The surface this nanobody covers lies near the N-terminus of a bacterial metallopeptidase family protein, where a helical face runs beside a strand. All structures and outcomes here are computed, and none has been tested by experiment.

Target: MNRTLFEQLITHALARLPDTFRAALDNVEIVVEREPHPALLRRMGLRPDETLLGLYEGIPLPERGHGYTFAPPDIITLFQGPIEREAHGDPDAIAQLVEDVLLHELAHYFGFDEEQIRQIEAERDRQRQQHNQGGSA

Starting nanobody: QVQLVESGGGLVQPGGSLRLSCVDSRSISGNYSNNWYRQAPGKERELVAALVLGRVRIYADSVKGRFTISRDNAKNTVYLQMRDLKPEDTAVYYCNLYDLDRGEYSPWGQGTQVTVSS

Predicted structure:
């Protein structure tokens, strides 16, 4: 799909986060790239037949021992090519996978465990189903 | 309808800087994204930057590290700070607001022209 349309799915996914998760967002930057660089895949210990759908990069504030005048933002990268291939090019599947990938990357940064992530995803899925049924075309 | 007015465009040399302004005449409460788009002649309109829920920034890959979106709540103004401008940044720049609950964009304004001459 068009890059701008893909980026709009990210905006929609952010709005669907649970309130407690949205309250944890601060100083986050999201970037979309076509493909992960091969050097990144090797650094992550991935096999040549594996890929990344998303990546979180940041340094937790407690690990900084000095009062720097500024802190860089935490960066989440979504990889459009891998996501579209995993979704088999289906627009609805792409939208869902963008939401899932974004939630997983954010949850890892904030220290949520896999059980908490599953709970967040399940609640979002119920809310999305209610909106779709209430807004029948 | 939300009324948004773009300003701050102009003619600048490569490597120069500009700051675009987008005045939002409404006090914003709710789930919104403040967006900057651009459209060059013969090209599709593309997202440049978004400030989602006032907390999360999204940037096009072509502008990351050079452009910064911000908001001054006291002035109801969203800014696009552009640095290290390149000829390919030449376009009409538009701001809008996307209502995330309704799935609706605010009406497009006239935009502001940015020209980066070599």
């Amino acid at each position: 799909m068009n890059r701008t349309l893909f980026e709009q799915l990210i905006t929609h996914a952010l709005a669907r986060l649970p309130d407690t998760f949205r309250a944890a967002l601060d100083n986050v930057e999201i970037v979309v790239e076509r493909e992960p660089h091969p050097a990144l895949l090797r650094r992550m210990g991935l096999r040549p037949d594996e890929t990344l759908l998303g990546l979180y990069e940041g340094i937790p504030l407690p690990e900084r021992g000095h009062g720097y005048t500024f802190a860089p933002p935490d960066i989440i990268t979504l990889f459009q090519g891998p996501i579209e291939r995993e979704a088999h090019g289906d627009p609805d599947a792409i939208a869902q996978l963008v939401e899932d990938v974004l939630l997983h990357e954010l949850a890892h940064y904030f220290g949520f465990d896999e059980e908490q992530i599953r709970q967040i995803e399940a609640e979002r899925d119920r809310q999305r189903q209610q909106h779709n049924q209430g807004g029948s075309a | 309808q939300v009324q948004l007015v773009e300003s701050g465009g102009g003619l600048v040399q490569p490597g120069g800087s500009l700051r675009l302004s987008c005045v939002d005449s409404r006090s914003i409460s709710g789930n919104y994204s403040n967006n900057w788009y651009r459209q060059a002649p013969g090209k599709e309109r593309e997202l440049v930057a978004a400030l989602v829920l006032g907390r999360v920034r999204i940037y096009a890959d072509s502008v990351k590290g050079r452009f910064t979106i911000s908001r001054d709540n006291a002035k109801n103004t969203v800014y696009l700070q552009m640095r290290d401008l390149k000829p390919e940044d030449t376009a009409v720049y538009y701001c809008n607001l996307y209502d995330l609950d309704r799935g609706e964009y605010s009406p497009w304004g006239q935009g502001t022209q940015v020209t980066v001459s070599s």

Residues are numbered sequentially along each chain, without antibody numbering. Each round changes the running best, initially the starting nanobody, and is judged against it.

Problem: Rate V56L, in CDR2, for its predicted effect on binding.

Solution: Harmful, most likely. The binder's Val56 nestles against the target's Leu14, Leu25 and Ile30, whereas the variant cannot be placed reliably. Leucine is also hydrophobic, so its extra length or different branching may be the obstacle.

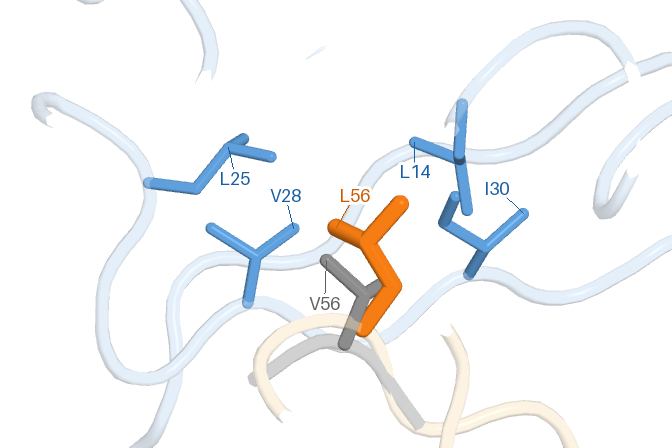
V56L overlaid on the earlier pose, with the old side chain gray, the new one orange and target Leu14, Leu25, Val28 and Ile30 blue. Only one of the repeated predictions is pictured each time, with dashes for its possible hydrogen bonds; the text counts only contacts that most of the models share.

Problem: Is R55W, in CDR2, expected to make the binder stick better?

Solution: No, predicted binding worsens. The binder's Arg55 only grazes the target's Arg22, Leu25, Asn27 and Val28, yet with tryptophan no dependable pose emerges. Such light contacts leave the loss unexplained.

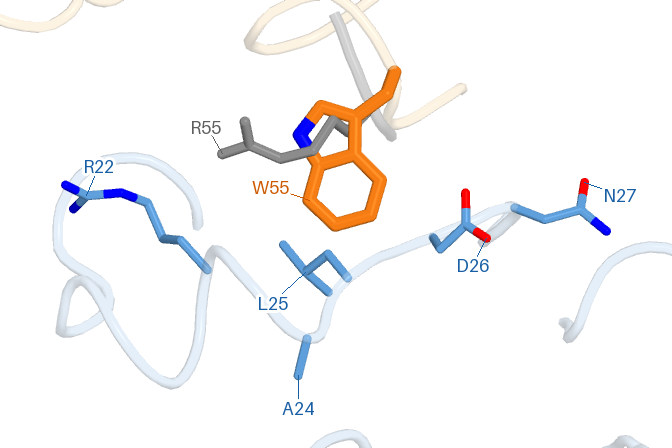
R55W overlaid on the earlier pose, near target Arg22, Leu25 and Asn27.

Problem: Briefly, what does S33M, in CDR1, do to modelled binding?

Solution: It impairs it. The binder's Ser33 just brushes the target's Thr11, and the methionine variant has no convincing placement. There may be too little room for a long side chain.

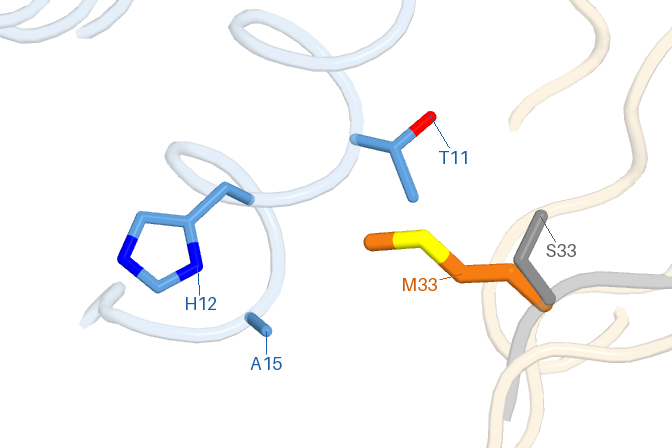
S33M overlaid on the earlier pose, near target Thr11, His12 and Ala15.

Problem: Is V52T/R55D/Y59F, all in CDR2, a predicted improvement or regression?

Solution: A regression, with the pose left uncertain. The binder's Val52, which rests on the target's Thr11 and Leu14, turns polar, and position 55 reverses charge. The binder's Tyr59, lying against the target's Glu29 and backbone-bonded to Ile30, loses its hydroxyl. No single change can be blamed.

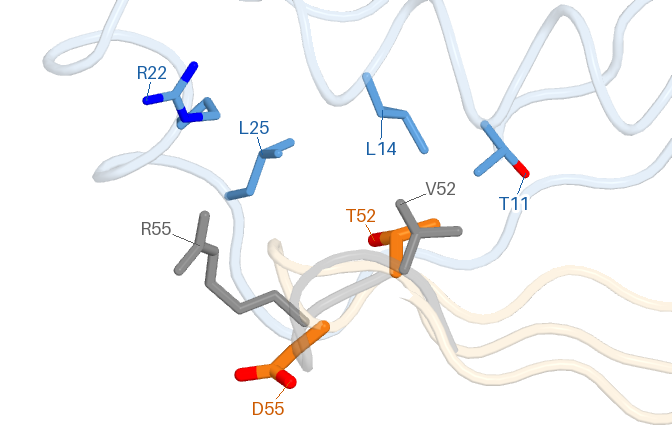
V52T and R55D overlaid on the earlier pose, near target Thr11, Leu14, Arg22 and Leu25.

Problem: What does L100P, in CDR3, do to predicted affinity?

Solution: It raises it, and L100P enters the running best. The binder's Leu100 touches the target's Thr11 and Ala15, while proline keeps only Ala15. Elsewhere, the binder's Arg55, Val56 and Tyr105 gain contacts with the target's Leu25, Val28 and His12 respectively, though framework Glu44 loses its hydrogen bond to the target's Asn2. Proline may stiffen the loop in a favorable shape.

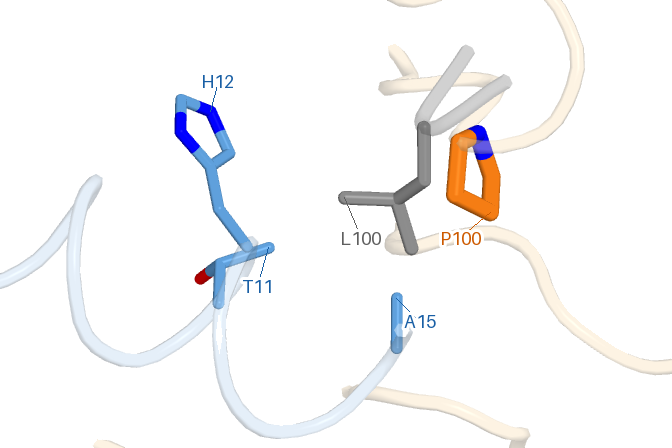
L100P beside target Thr11, His12 and Ala15.

Problem: How would you rate V56T, in CDR2, for predicted binding?

Solution: Very harmful, most likely. The binder's Val56 now sits among the target's Leu14, Leu25, Val28 and Ile30, and threonine yields no reliable pose. It has nearly valine's shape, suggesting that the cost lies in burying a hydroxyl among hydrocarbons.

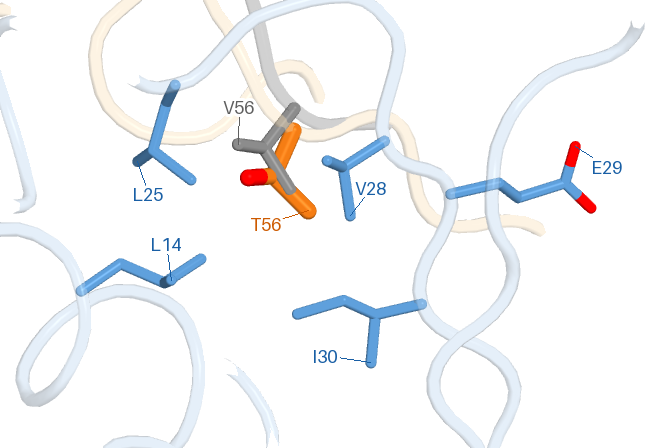
V56T overlaid on the earlier pose, near target Leu14, Leu25, Val28 and Ile30.

Problem: Should R55W/I58N/P100A, across CDR2 and CDR3, tighten the modelled grip?

Solution: No, predicted binding is far worse, and the placement is unresolved. In the running best, the binder's Arg55 hydrogen-bonds to the target backbone at Arg22, Ala23 and Leu25, while Ile58 meets the target's Ile10 and Pro100 its Ala15. Losing arginine's reach, isoleucine's hydrophobicity or proline's rigidity could each contribute.

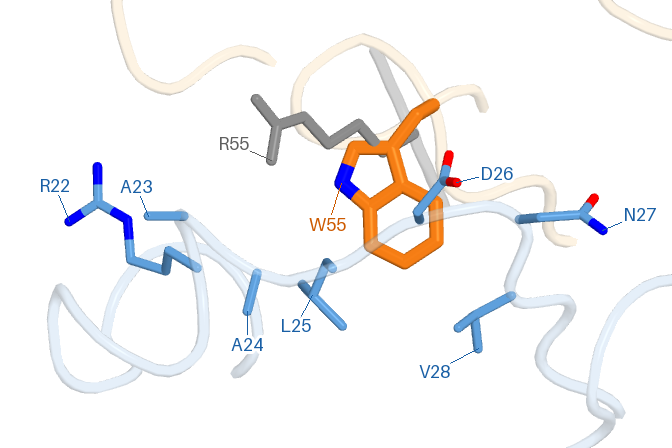
R55W overlaid on the earlier pose, near target Arg22, Ala23 and Leu25.

Problem: In short, how does A50I/R57N/I58V, in CDR2, affect computed binding?

Solution: It severely impairs it, leaving no trustworthy pose. The binder's Ala50, scarcely touching the target's Thr11, grows, while Ile58 shrinks over the target's Ile10. The binder's Arg57 pairs with the target's Val28 and Ile30 through its backbone, which asparagine retains but holds less readily in a strand. Their separate effects are unknown.

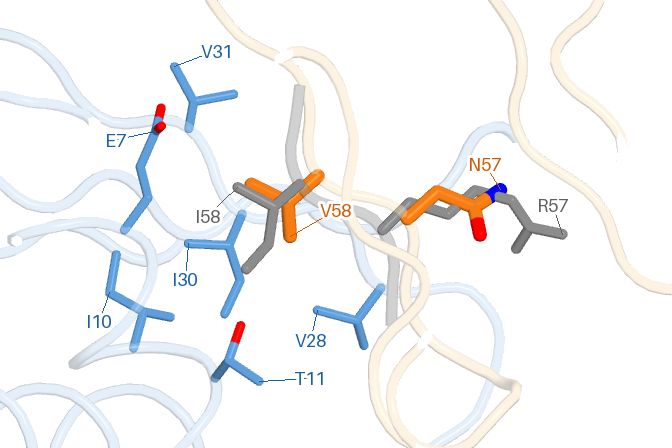
I58V and R57N overlaid on the earlier pose, near target Ile10, Val28 and Ile30.

Problem: Does I58R/P100S/Y105Q, across CDR2 and CDR3, advance or set back predicted binding?

Solution: It is a large setback, without a settled pose. The binder's Ile58 gives way to a charge beside the target's Ile10, and Pro100 to a polar group beside its Ala15. The binder also loses the Tyr105 ring, which leans on the target's Gln8 and hydrogen-bonds to His12. The combined loss of nonpolar surface may be responsible.

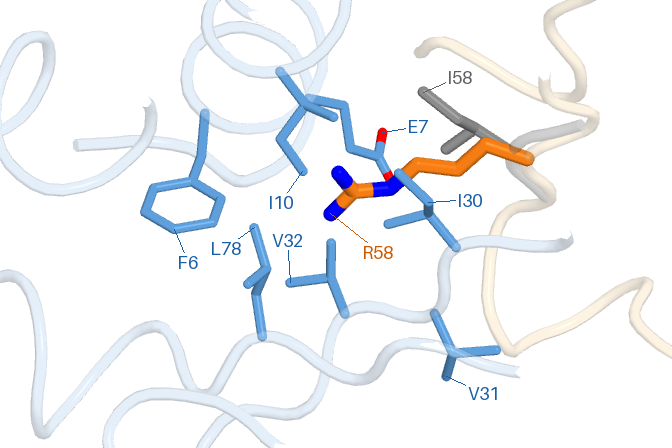
I58R overlaid on the earlier pose, near target Phe6, Ile10 and Ile30.

Problem: What happens to predicted affinity with R55F, in CDR2?

Solution: It falls sharply, and no credible pose remains. Phenylalanine cannot donate the hydrogen bonds that the binder's Arg55 makes to the target backbone at Arg22, Ala23 and Leu25. With tryptophan also faring poorly, this site seems to prefer a long, flexible donor to a ring.

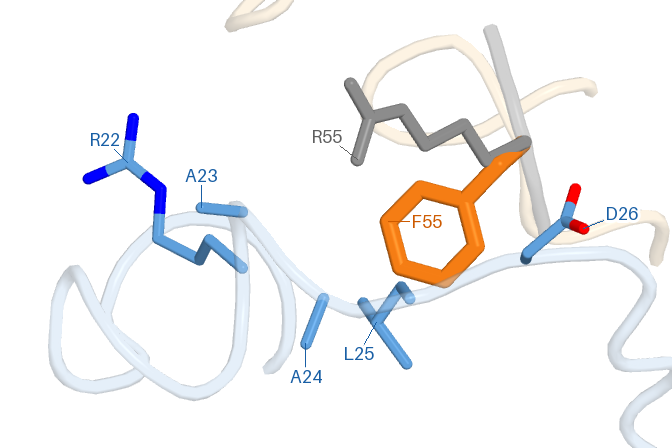
R55F overlaid on the earlier pose, near target Arg22, Ala23 and Leu25.

Problem: Rate the predicted effect of Y105W, in CDR3.

Solution: Strongly harmful, most likely. The binder's Tyr105 lies against the target's Gln8 and hydrogen-bonds to His12, but the variant's position is uncertain. Tryptophan is wider and lacks the hydroxyl, so aromatic character alone appears insufficient.

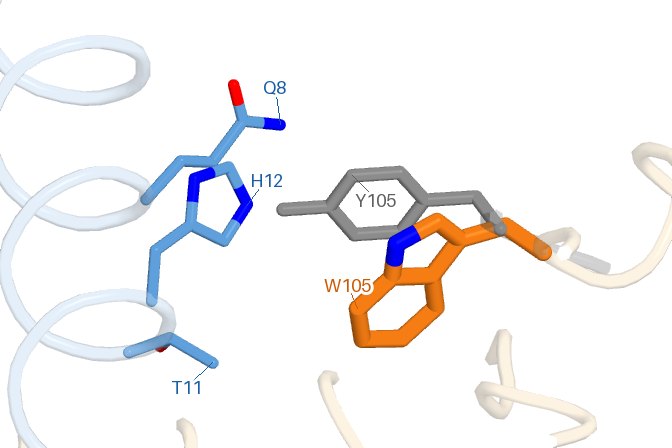
Y105W overlaid on the earlier pose, near target Gln8, Thr11 and His12.

Problem: Is G103D, in CDR3, expected to help the binder hold on?

Solution: Yes, predicted binding improves, and G103D joins the running best. The binder's Gly103 has no consistent contact, and aspartate only skims the target's Arg16. The binder's Val52 gains the target's Ala15 and Ile58 gains Thr11 and Ile30, while Tyr105 stops resting on the target's Gln8. Charge attraction or a steadier loop might help, but the faint direct contact settles nothing.

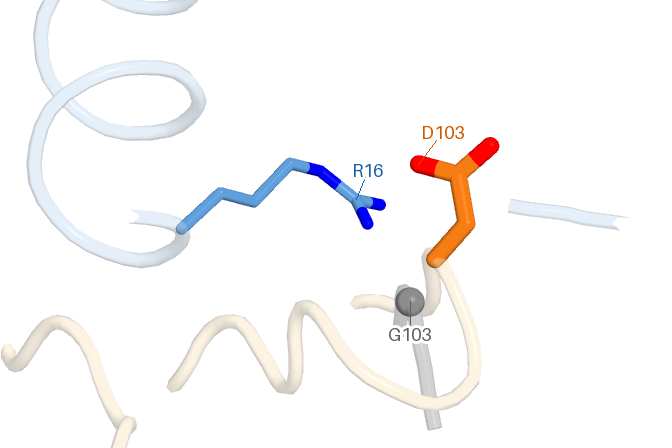
G103D beside target Arg16.

Problem: Briefly, what does P100L, in CDR3, mean for modelled binding?

Solution: It impairs it. Both side chains touch the target's Ala15, but the binder's Val52 and Ile58 lose their recent gains. Framework contacts with the target's Asn2 and Thr4 return, and the binder's Asp61 nears the like-charged target Glu33. Proline's advantage here seems to lie in how the whole binder sits.

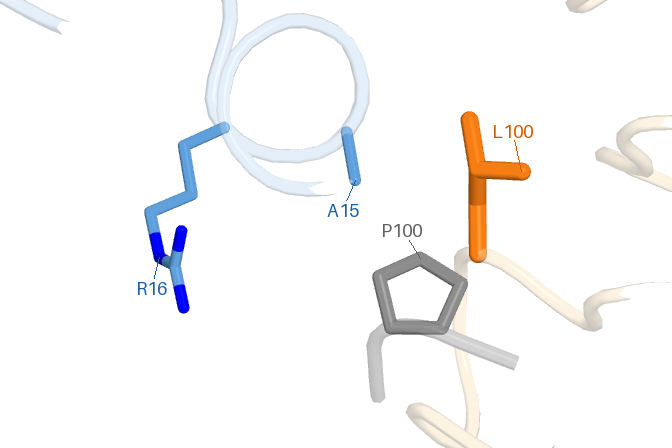
P100L beside target Ala15 and Arg16.

Problem: Is N31E/I58W/P100Q, spanning all three CDRs, a predicted improvement or regression?

Solution: A regression, in a different pose. Binder position 31 trades a hydrogen bond with the target's Arg22 for a salt bridge with Arg43. Position 58 leaves the target's Ile10, Thr11 and Ile30 for Glu29 and Pro73, and position 100 leaves Ala15 to graze the target's Glu57 and Gly58. The new contacts apparently fail to replace the old.

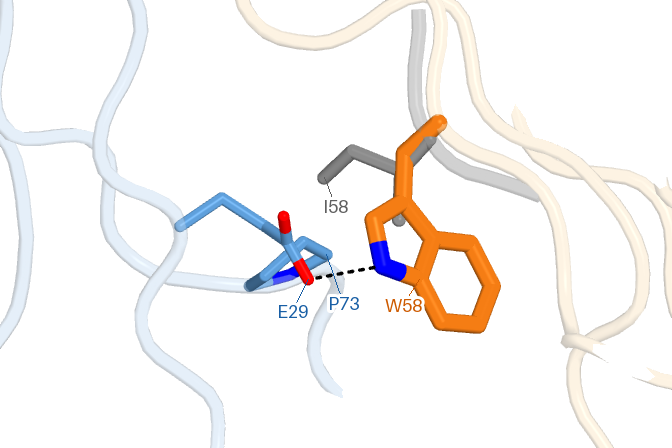
I58W with the old binder overlaid on the new pose, near target Glu29 and Pro73.

Problem: What does Y59V/Y98L/P100L, across CDR2 and CDR3, do to predicted affinity?

Solution: It raises it, and all three changes enter the running best. Like the tyrosine, the binder's Val59 lies against the target's Glu29, but it also restores the backbone bond to Ile30, perhaps because valine favors strands. Binder position 98 gives up packing on the target's His12 and a hydrogen bond to Arg16, keeping only light contacts, while Leu100 spreads over the target's Thr11, His12 and Ala15.

The binder's Lys64 gains a salt bridge to the target's Glu33, and Asp103 and Tyr105 gain hydrogen bonds to its His12 and Gln8, though a few other contacts lapse. Since P100L alone fares worse, its value apparently depends on the accompanying changes.

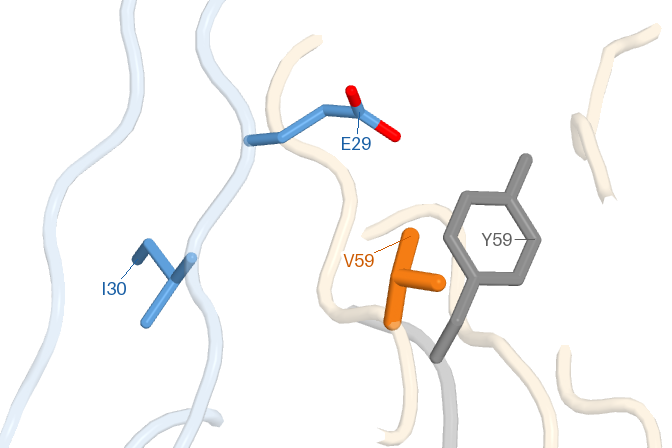
Y59V beside target Glu29 and Ile30.

Problem: How does R55E/I58W/D103Y, across CDR2 and CDR3, rate for predicted binding?

Solution: Very harmful, most likely, with no reliable placement. The binder's Arg55, now only lightly touching the target, reverses charge. Its Ile58 becomes much bulkier against the target's Ile10 and Thr11, and the aspartate bonded to the target's His12 disappears. Any of these could matter.

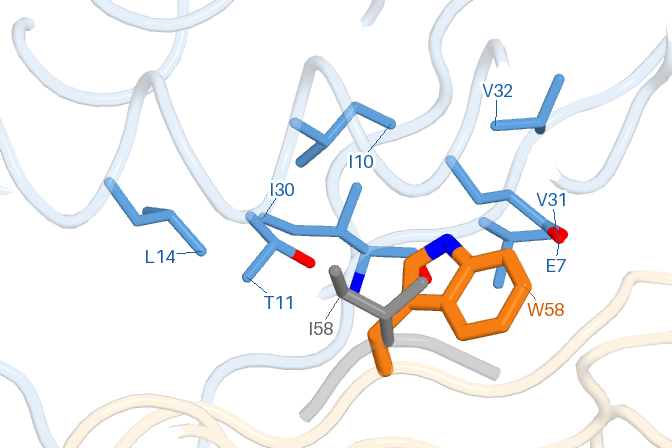
I58W overlaid on the earlier pose, near target Ile10, Thr11 and Ile30.

Problem: Is L100A, in CDR3, expected to make the binder stick better?

Solution: No, predicted binding worsens. The binder's Leu100 covers the target's Thr11, His12 and Ala15, whereas alanine hardly reaches Ala15. The binder's Asn31 and Tyr37 gain contacts, but its Asp61 loses a salt bridge to the target's Arg3, and Tyr105 its bond to Gln8. Alanine plausibly offers neither leucine's coverage nor proline's rigidity.

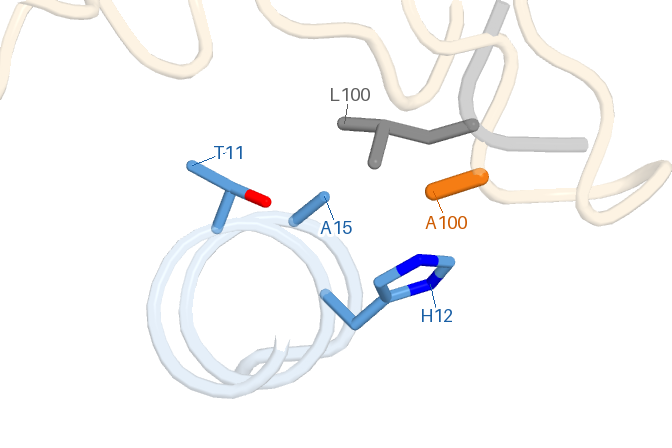
L100A beside target Thr11, His12 and Ala15.

Problem: In brief, how does L98R, in CDR3, affect computed binding?

Solution: It greatly impairs it. The binder's Leu98 only brushes the target's Thr11 and His12, and arginine adds a hydrogen bond to the target's Gln8 backbone. However, the binder's Asp103 releases the target's His12, and Asp61 swaps its bridge to the target's Arg3 for a position near like-charged Glu33. The long, charged side chain may unsettle the surrounding polar network.

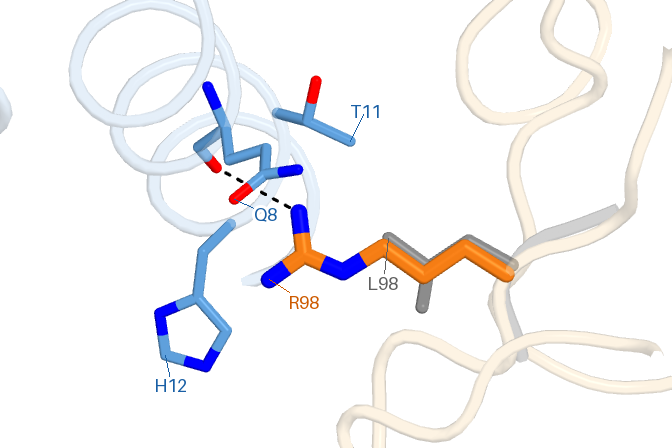
L98R beside target Gln8, Thr11 and His12.

The overall best is the round 15 design, differing from the start by Y59V/Y98L/G103D. It is predicted to bind far better than the start, with moderate confidence in its interface.

Final nanobody: QVQLVESGGGLVQPGGSLRLSCVDSRSISGNYSNNWYRQAPGKERELVAALVLGRVRIVADSVKGRFTISRDNAKNTVYLQMRDLKPEDTAVYYCNLLDLDRDEYSPWGQGTQVTVSS

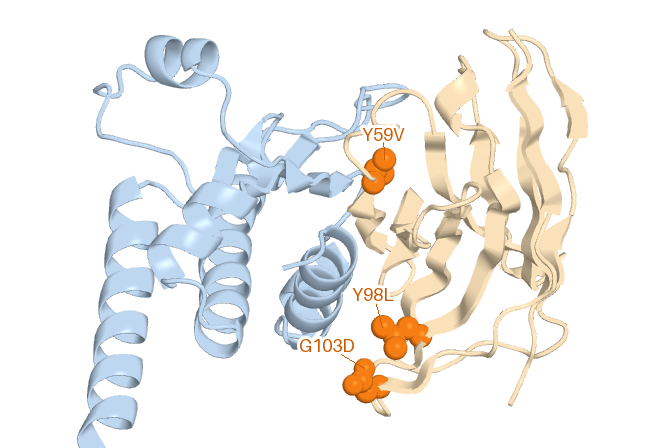
The final complex, with the target pale blue, the binder pale orange and side chains that differ from the start as orange spheres.

The predictions favor a binder whose CDR2 backbone, at positions 57 and 59, pairs with the target strand at Val28 and Ile30. Alongside it, compact hydrophobic side chains, the binder's Val52, Val56 and Ile58, cover the target's Ile10, Thr11, Leu14, Leu25 and Ile30. The evidence is clearest for Val56, since the others change only in combinations. Arginine is preferred at binder position 55, even when its contacts look light.

Over the target's Gln8, His12 and Ala15, the models favor the binder's Tyr105 and Asp103 for hydrogen bonds, and leucine or proline at 100 depending on the accompanying residues. The framework's Asp61 and Lys64 complement the target's Arg3 and Glu33. On the binder, the predictions argue against leucine or threonine at 56, rings at 55, methionine at 33, arginine at 98, alanine at 100 and tryptophan at 105.